Editing a nanobody against a gammaproteobacterial STAS domain

The surface this nanobody covers is a patch of helices and neighbouring loops on a STAS domain-containing protein from Gammaproteobacteria. The helices mix hydrophobic side chains with small and charged ones, while the loops are mostly polar or charged.

Target: MSISSDLNNNALVIHIEEEFNFHCQAEFRQAYEEKIQSDTSGITIDFLRTRYIDSASLGMMLILREYVGKHCQAQENRIELVNCTRDVIEILRVTNFEKLFLLK

Starting binder: QVKLEESGGGSVQAGGSLRLSCAASGHISNNNVMGWFRQVPGKEREGVARILIAINFTWYADSVRDRFTISQDNAKNTVYLQMNSLKLEDTAIYYCTLIVLGRKGGRSSYNVWGQGTQVTVSS

This is the structural model for those sequences.
């Protein structure tokens, strides 16, 4: 599966595929590490196609949060999660990820 | 069906330490979150600490960061909350929680709660 990303106007958007799980680890890391620049000011994770996430993918999101805090202008507590399904939102809510990310 | 057994609560003077334990009975998978909430009578429960079992990732409320440490022993299906530098405002009933994350094509996520253990901090 392909995780893709676009950097436009200092805003990075990462597009997740149908399943966001441990098998996505290298693709997810590459999608942001190759494109984040010191002046990157916004980070968004797009779950439009995503039907399932697991605890490993939550861990990958936390690693991104730490990376953002160390490497760019974007604030690690202002990473946006967009287009989440009800099932994805429920997982994020029961794990308190709504306190670590901005659910839009 | 998983049950949670808490232990280690009690009374301690301010500045002291306590260690809470929570053992899960039954089989738990790596796709679980365990943690601690606390409740002062008349107030809503507040999250204290959580651990994502599969990746050993921890989260803490700001009010306890740097004083409390959550850890796990997967061989025993047990999590611990080490509480140091206790303050009067840490007095509460502490509840162990287990969050079972939903599966692809399966049931929704749900919570399991322990019975609670009293922690009392005195001056």
């Amino acid at each position: 599966m392909s995780i893709s990303s676009d950097l436009n106007n200092n805003a990075l958007v990462i597009h997740i595929e149908e399943e966001f799980n441990f098998h996505c680890q290298a693709e997810f890391r590459q999608a942001y590490e190759e494109k984040i620049q010191s002046d990157t000011s916004g980070i968004t994770i797009d779950f439009l196609r995503t039907r399932y996430i697991d605890s490993a993918s939550l861990g990958m999101m936390l690693i991104l949060r730490e990376y953002v805090g160390k490497h760019c202008q974007a604030q690690e507590n202002r990473i946006e999660l967009v287009n989440c399904t009800r099932d994805v939102i429920e997982i994020l809510r029961v794990t308190n990820f709504e306190k670590l990310f901005l659910l839009k | 069906q998983v049950k949670l057994e808490e232990s280690g609560g009690g009374s301690v003077q301010a500045g002291g330490s306590l260690r809470l334990s929570c053992a899960a009975s039954g089989h738990i998978s790596n796709n679980n979150v365990m943690g601690w909430f606390r409740q002062v009578p008349g107030k809503e429960r507040e999250g204290v600490a959580r651990i994502l079992i599969a990746i050993n990732f921890t989260w803490y409320a700001d009010s306890v960061r740097d004083r409390f440490t959550i850890s796990q022993d997967n061989a025993k299906n047990t999590v611990y909350l080490q509480m140091n530098s206790l303050k009067l405002e840490d007095t509460a009933i502490y509840y162990c929680t287990l969050i079972v994350l939903g599966r692809k094509g399966g049931r929704s996520s749900y919570n399991v709660w322990g019975q609670g253990t009293q922690v009392t901090v005195s001056s």

Nothing here comes from an assay: all structures and binding effects are computed. Numbering is sequential along each chain, with no antibody scheme. Each mutant is made from, and compared with, the best design so far, called the reference.

The first edit is Ser109→Ile, in CDR3. The starting binder cannot be placed reliably on the target, so the serine's contacts are unknown. Following this edit, the binder is predicted to bind far more strongly, and it becomes the reference. Ile109 rests against target Glu90 and Val94, probably supplying a hydrophobic anchor on that helix.

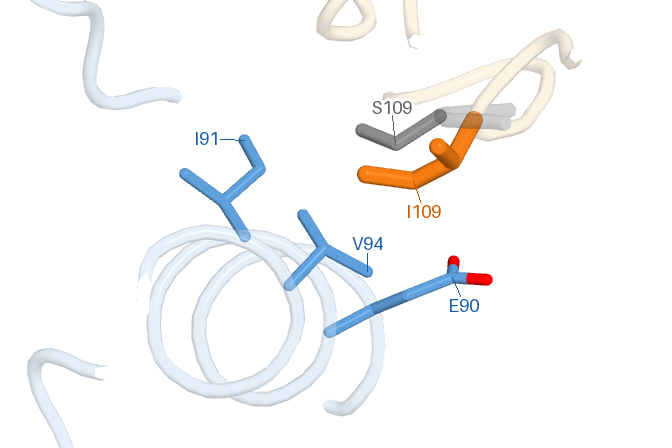
Ser109→Ile, with the old side chain gray, the new one orange, and target Glu90, Ile91 and Val94 blue. Only one of the repeated predictions is pictured each time, with dashes for its possible hydrogen bonds; the text counts only contacts that most of the models share.

Next come Asn31→Glu in CDR1 and Gly102→Pro and Lys104→Arg in CDR3. Asn31 hydrogen-bonds to target Tyr52 and Ser55, the Gly102 backbone bonds to that tyrosine, and Lys104 grazes target Glu19 and Tyr52. It seems from the prediction that this mutant binds more strongly than the reference, so all three edits are kept. Glu31 bonds to the side chain and backbone of target Ser55, despite the like charge of nearby Asp54. Pro102 meets target Ile91, while Arg104 lies against target Tyr52 and forms a salt bridge with Glu19. No single edit can be credited.

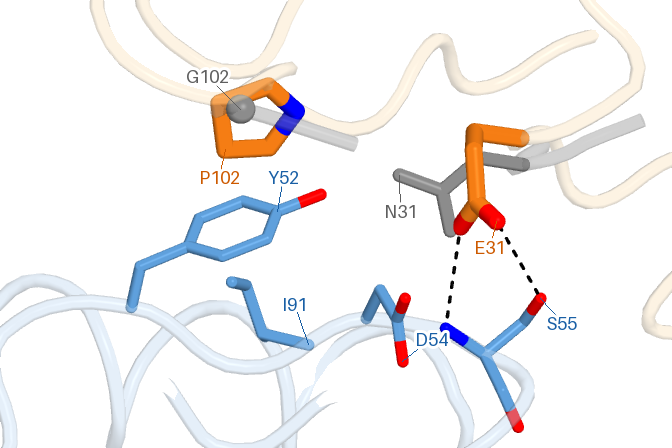
Asn31→Glu and Gly102→Pro, with target Tyr52, Asp54, Ser55 and Ile91.

Pro102→Phe replaces the ring that sits on target Ile91. Binding-wise, the mutant is predicted to be impaired, and proline stays. Phenylalanine finds no lasting partner on the target, suggesting that compactness or backbone shape matters more here than hydrophobic area.

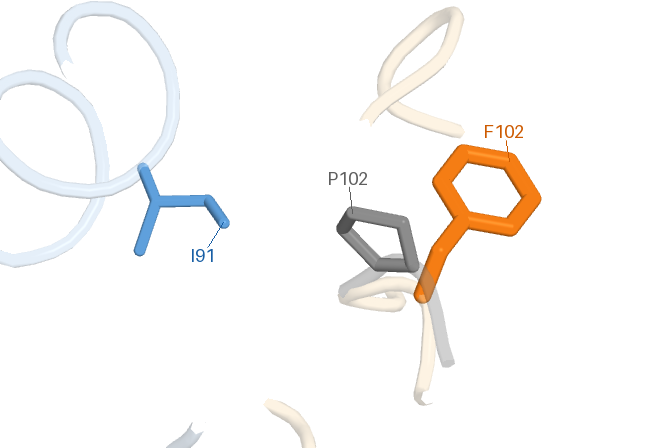
Pro102→Phe, with target Ile91.

Glu31→Thr, Arg104→Tyr and Ile109→Tyr change, respectively, the partners of target Ser55, of target Glu19 and Tyr52, and of target Glu90, Ile91 and Val94. Following these edits, modelled binding is far weaker, and none is kept. The binder shifts position. Thr31 has only a backbone bond to target Ser55 and Tyr104 loses the salt bridge, although Tyr109 keeps its neighbours and adds a hydrogen bond to target Glu90. The blame cannot be apportioned.

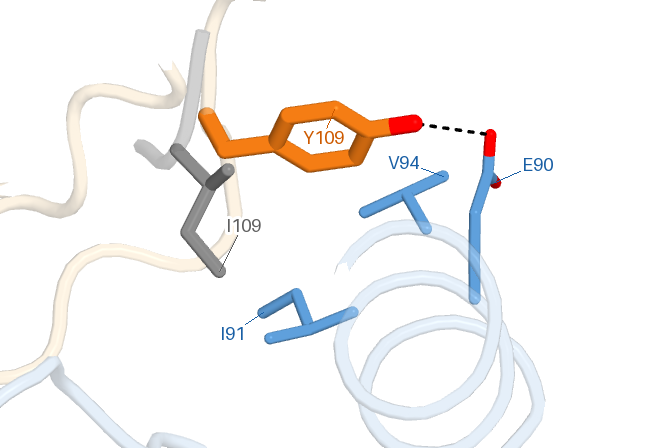
Ile109→Tyr near target Glu90, Ile91 and Val94, with the old binder laid onto the new pose.

Ile99→Thr puts a smaller, more polar residue where CDR3 touches target Val94. This mutant seems, by computation, to bind about as strongly as the reference, which is retained. Threonine touches the same valine, so its similar branched shape may be enough.

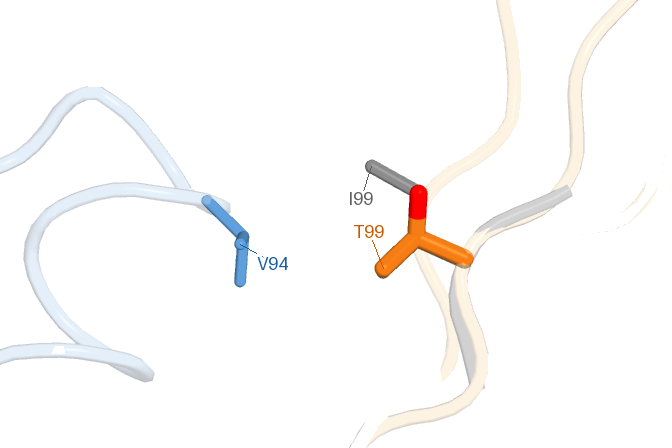
Ile99→Thr, with target Val94.

Trp59→Gly removes a CDR2 ring that lies against target Asn96. Predicted binding is impaired, and tryptophan stays. Glycine hardly reaches that asparagine, and binder Arg50 loses its hydrogen bond to it. The ring may both cover the target and hold the arginine in place.

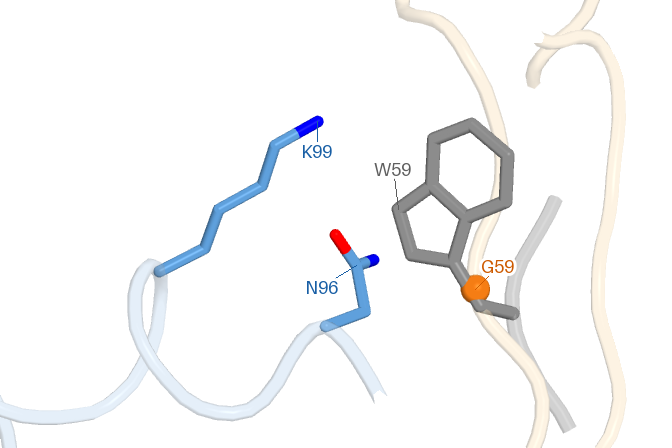
Trp59→Gly, with target Asn96 and Lys99.

Gly105→Ile adds a side chain at a CDR3 position with no persistent target contact. Following the edit, the binder is expected to bind more strongly, and it becomes the reference. Ile105 settles against target Glu18, Glu19 and Arg51, plausibly using the carbon stems of these charged residues. The backbone of binder Pro102 gains a hydrogen bond to target Tyr52. Binder Arg104 gives up its packing and its salt bridge to target Glu19, which therefore looks dispensable.

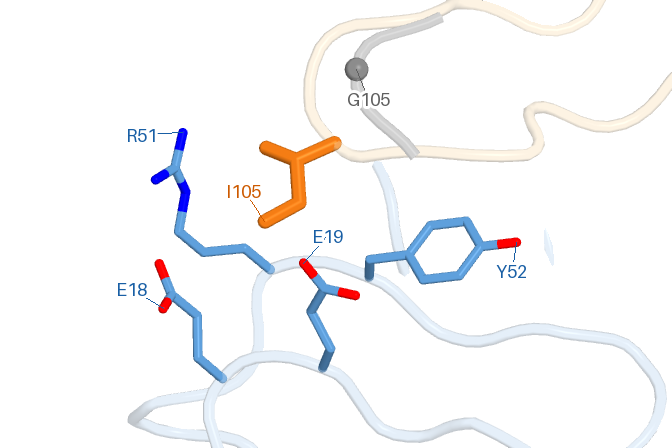
Gly105→Ile, with target Glu18, Glu19, Arg51 and Tyr52.

Leu52→Phe enlarges a CDR2 residue that touches target Ser55 and Thr95. It seems from the model that this mutant binds far less strongly than the reference, so it is dropped. The ring lies on target Leu58, Gly59 and Leu62, the binder moves, and its Glu31 trades its side-chain bonds to target Ser55 for a backbone bond. The extra bulk probably cannot fit the original arrangement.

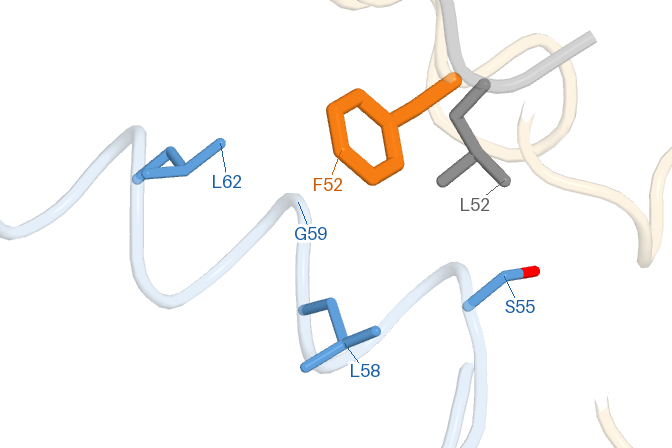
Leu52→Phe near target Ser55, Leu58, Gly59 and Leu62, with the old binder laid onto the new pose.

Arg50→Ser shortens the CDR2 residue that hydrogen-bonds to target Asn96 and the backbone of Val94. Binding-wise, the mutant is predicted to be greatly impaired, and arginine stays. Serine still bonds to target Asn96, but the backbone bond is gone and the pose changes. Arginine's reach likely helps set the binder's position.

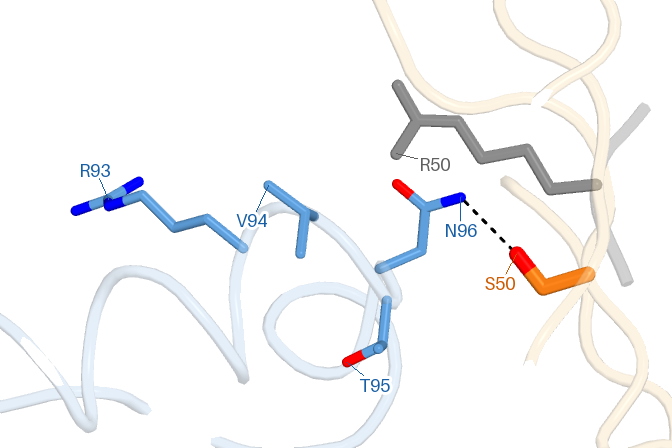
Arg50→Ser, with target Arg93, Val94, Thr95 and Asn96.

Glu31→Asp, Phe57→Leu and Pro102→His come together. Glu31 bonds to target Ser55, Phe57 in CDR2 covers target Leu62, Phe97 and Leu100, and Pro102 engages target Tyr52 and Ile91. Following these edits, computed binding is far weaker, and the reference stands. Asp31 preserves the serine bonds, but Leu57 misses target Leu100 and His102 only brushes target Asp54. Binder Ile105 also leaves target Glu18 and Glu19. Lost packing is a plausible cause, though no edit is isolated.

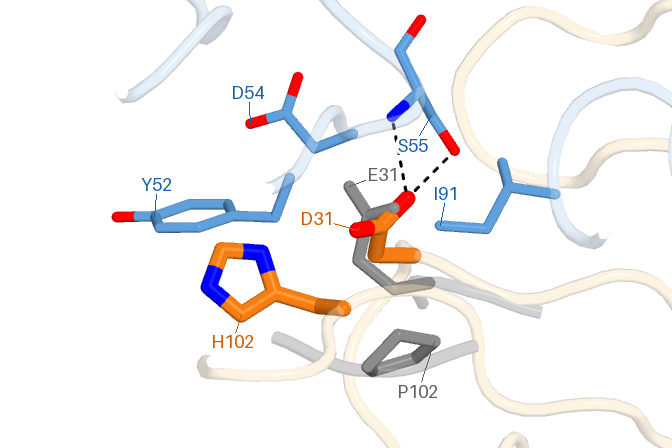
Glu31→Asp and Pro102→His, with target Tyr52, Asp54, Ser55 and Ile91.

Glu31→Leu removes the carboxylate that bonds to target Ser55 and sits near the negative Asp54. This mutant appears, as modelled, to bind far less strongly than the reference and is set aside. Leucine touches both target residues but makes no hydrogen bonds. Those bonds seem to be worth more than relief from charge repulsion.

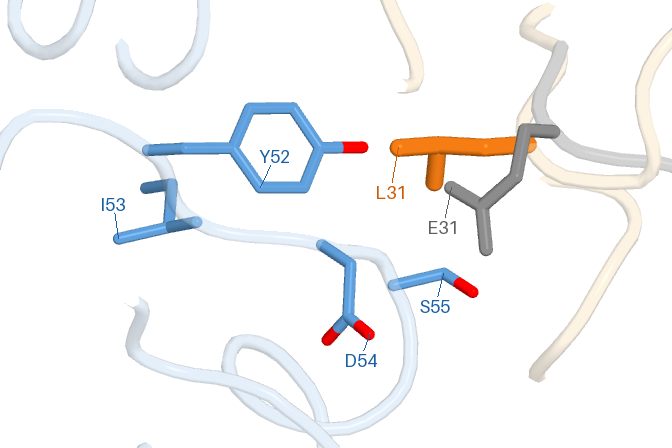
Glu31→Leu, with target Tyr52, Ile53, Asp54 and Ser55.

Another mutant combines Leu52→Phe, Leu101→Ile and Arg104→Tyr. Leu52 rests on target Ser55 and Thr95, Leu101 in CDR3 skims target Val94 and Thr95, and Arg104 just reaches target Tyr52. Predicted binding is severely impaired, and nothing is kept. Ile101 meets target Asp54, Ser55 and Ile91, while Tyr104 has no stable partner. Phe52 again lies on target Leu58, Gly59 and Leu62, with the binder displaced and its Glu31 bonds disrupted. Given its effect alone, Leu52→Phe could suffice to explain this.

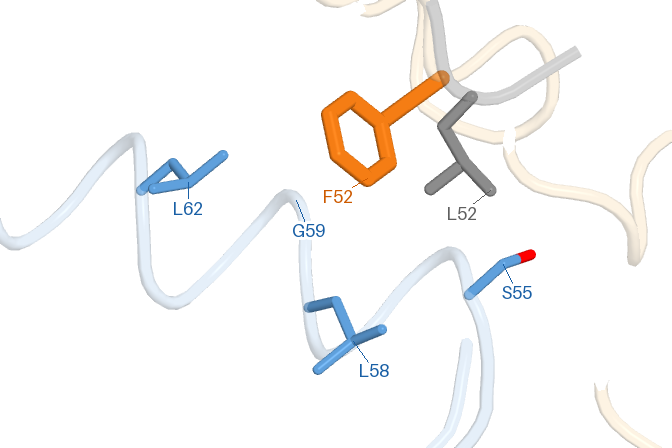
Leu52→Phe in the triple mutant, near target Ser55, Leu58, Gly59 and Leu62, with the old binder laid onto the new pose.

Leu52→Val shrinks the same neighbour of target Ser55 and Thr95. Following this edit, the binder is predicted to bind about as strongly as before, and leucine is retained. Valine keeps the threonine contact, while binder Ile55 picks up target Leu58, Gly59 and Phe97, perhaps compensating for the lost volume.

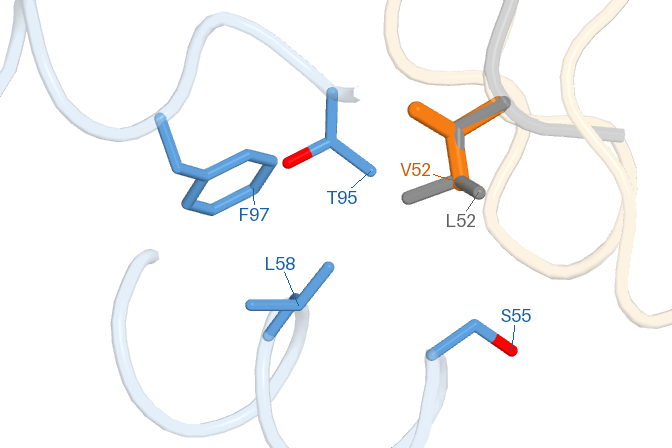
Leu52→Val, with target Ser55, Leu58, Thr95 and Phe97.

Glu31→Lys reverses the charge of the residue bonded to target Ser55 beside Asp54. It seems from the prediction that this mutant binds far less strongly than the reference, so glutamate stays. Lysine only grazes target Tyr52, Asp54 and Ser55, forming no salt bridge, and binder Leu52 loses that serine. As with Glu31→Leu, the missing hydrogen bonds are the likely cost.

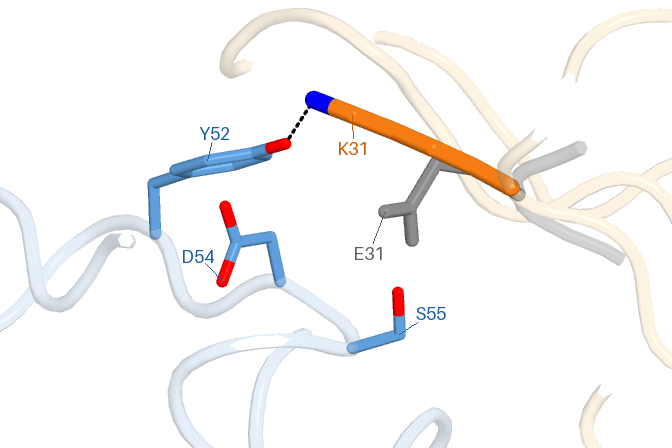
Glu31→Lys, with target Tyr52, Asp54 and Ser55.

Phe57→Leu, Trp59→Ser and Arg104→Met are tried together. Phe57 covers target Leu62, Phe97 and Leu100, Trp59 lies on target Asn96 and Lys99, and Arg104 brushes target Tyr52. Binding-wise, the mutant is computed to be impaired and is not kept. Leu57 misses target Leu100, and Met104 remains peripheral. Ser59 bonds to target Asn96, but binder Arg50 stops doing so, as with Trp59→Gly. Losing either aromatic ring may contribute.

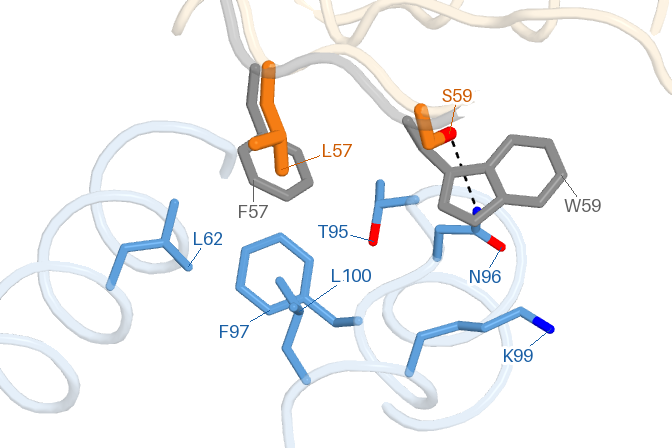
Phe57→Leu and Trp59→Ser, with target Leu62, Asn96, Phe97, Lys99 and Leu100.

Ile55→Leu reshapes a CDR2 side chain touching target Ser55. Following this edit, expected binding is about as strong as before, and the reference stands. Leucine turns to target Leu58 and Gly59, while binder Leu52 exchanges target Ser55 for Phe97, apparently an even trade.

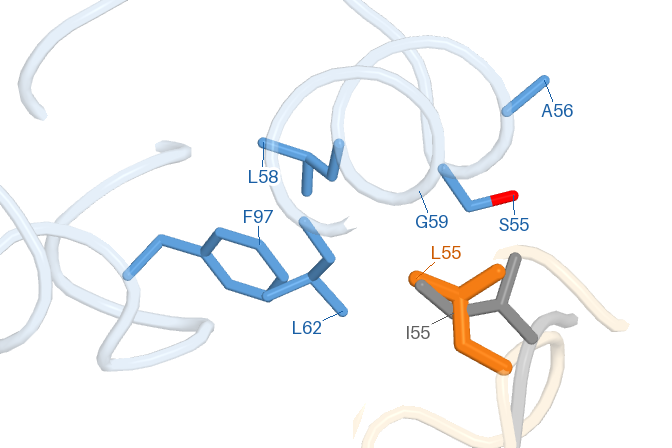
Ile55→Leu, with target Ser55, Leu58, Gly59 and Phe97.

Leu101→Ile, now alone, alters a residue in light contact with target Val94 and Thr95. The mutant seems, in the model, to bind far less strongly than the reference and is dropped. Ile101 presses on target Ile91 and Val94, and binder Pro102 loses its hold on target Ile91. Branching close to the backbone may disturb CDR3, but the contacts do not fully explain so large a loss.

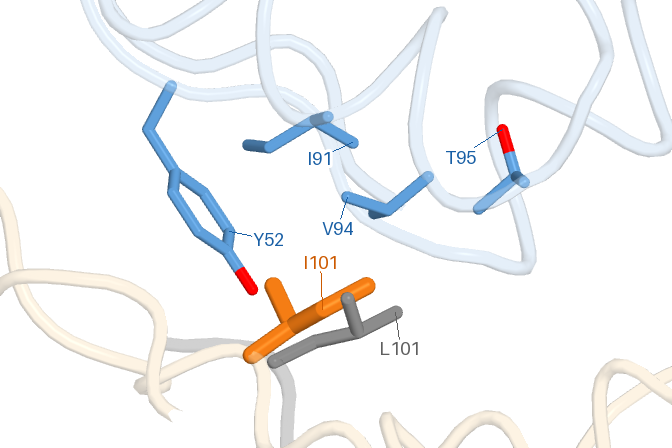
Leu101→Ile, with target Tyr52, Ile91, Val94 and Thr95.

Phe57→Leu, Leu101→Ser and Arg104→Met change the ring over target Leu62, Phe97 and Leu100, along with the light contacts to target Val94, Thr95 and Tyr52. Predicted binding is greatly impaired, and none is kept. The binder can no longer be placed reliably, leaving no contacts to interpret. Leu101→Ser is a suspect, since the other two edits also occur in a less damaged mutant, but it is not tested alone.

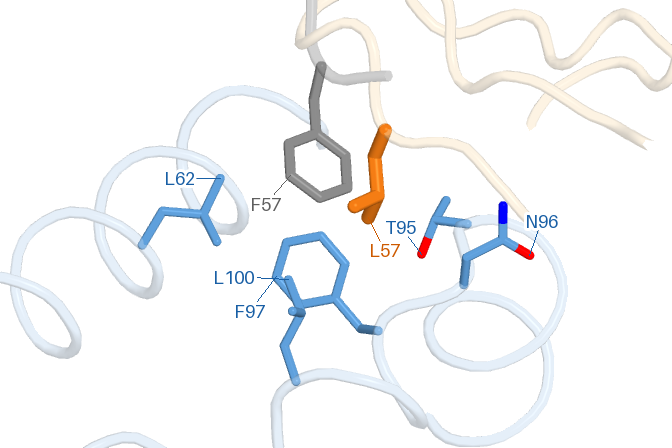
Phe57→Leu, with target Leu62, Thr95, Asn96, Phe97 and Leu100.

The best design overall carries Asn31→Glu, Gly102→Pro, Lys104→Arg, Gly105→Ile and Ser109→Ile. It is predicted to bind far better than the start, with a confidently modelled interface.

Final binder: QVKLEESGGGSVQAGGSLRLSCAASGHISNENVMGWFRQVPGKEREGVARILIAINFTWYADSVRDRFTISQDNAKNTVYLQMNSLKLEDTAIYYCTLIVLPRRIGRSIYNVWGQGTQVTVSS

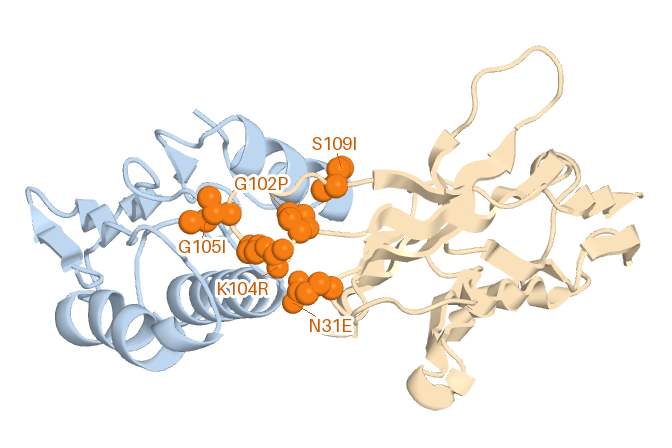
The final complex, with the target pale blue, the binder pale orange, and side chains that differ from the start as orange spheres.

Against this target, the predictions favor aliphatic anchors in CDR3: isoleucine at binder position 109 on target Glu90 and Val94, and at 105 on target Glu18, Glu19 and Arg51. They favor proline at 102 against target Ile91, and hydrogen bonds from binder Glu31 to target Ser55 and from binder Arg50 to target Asn96 and the Val94 backbone. In CDR2 they favor tryptophan at 59 over target Asn96 and Lys99. Phenylalanine at 57 appears to suit target Leu62, Phe97 and Leu100, though it is only edited in combination.

The predictions tolerate valine at binder position 52, leucine at 55 and threonine at 99, and do not require a salt bridge from 104. They disfavor phenylalanine at 52 or 102, small residues at 50 or 59, leucine or lysine at 31, and even the conservative exchange of leucine for isoleucine at 101.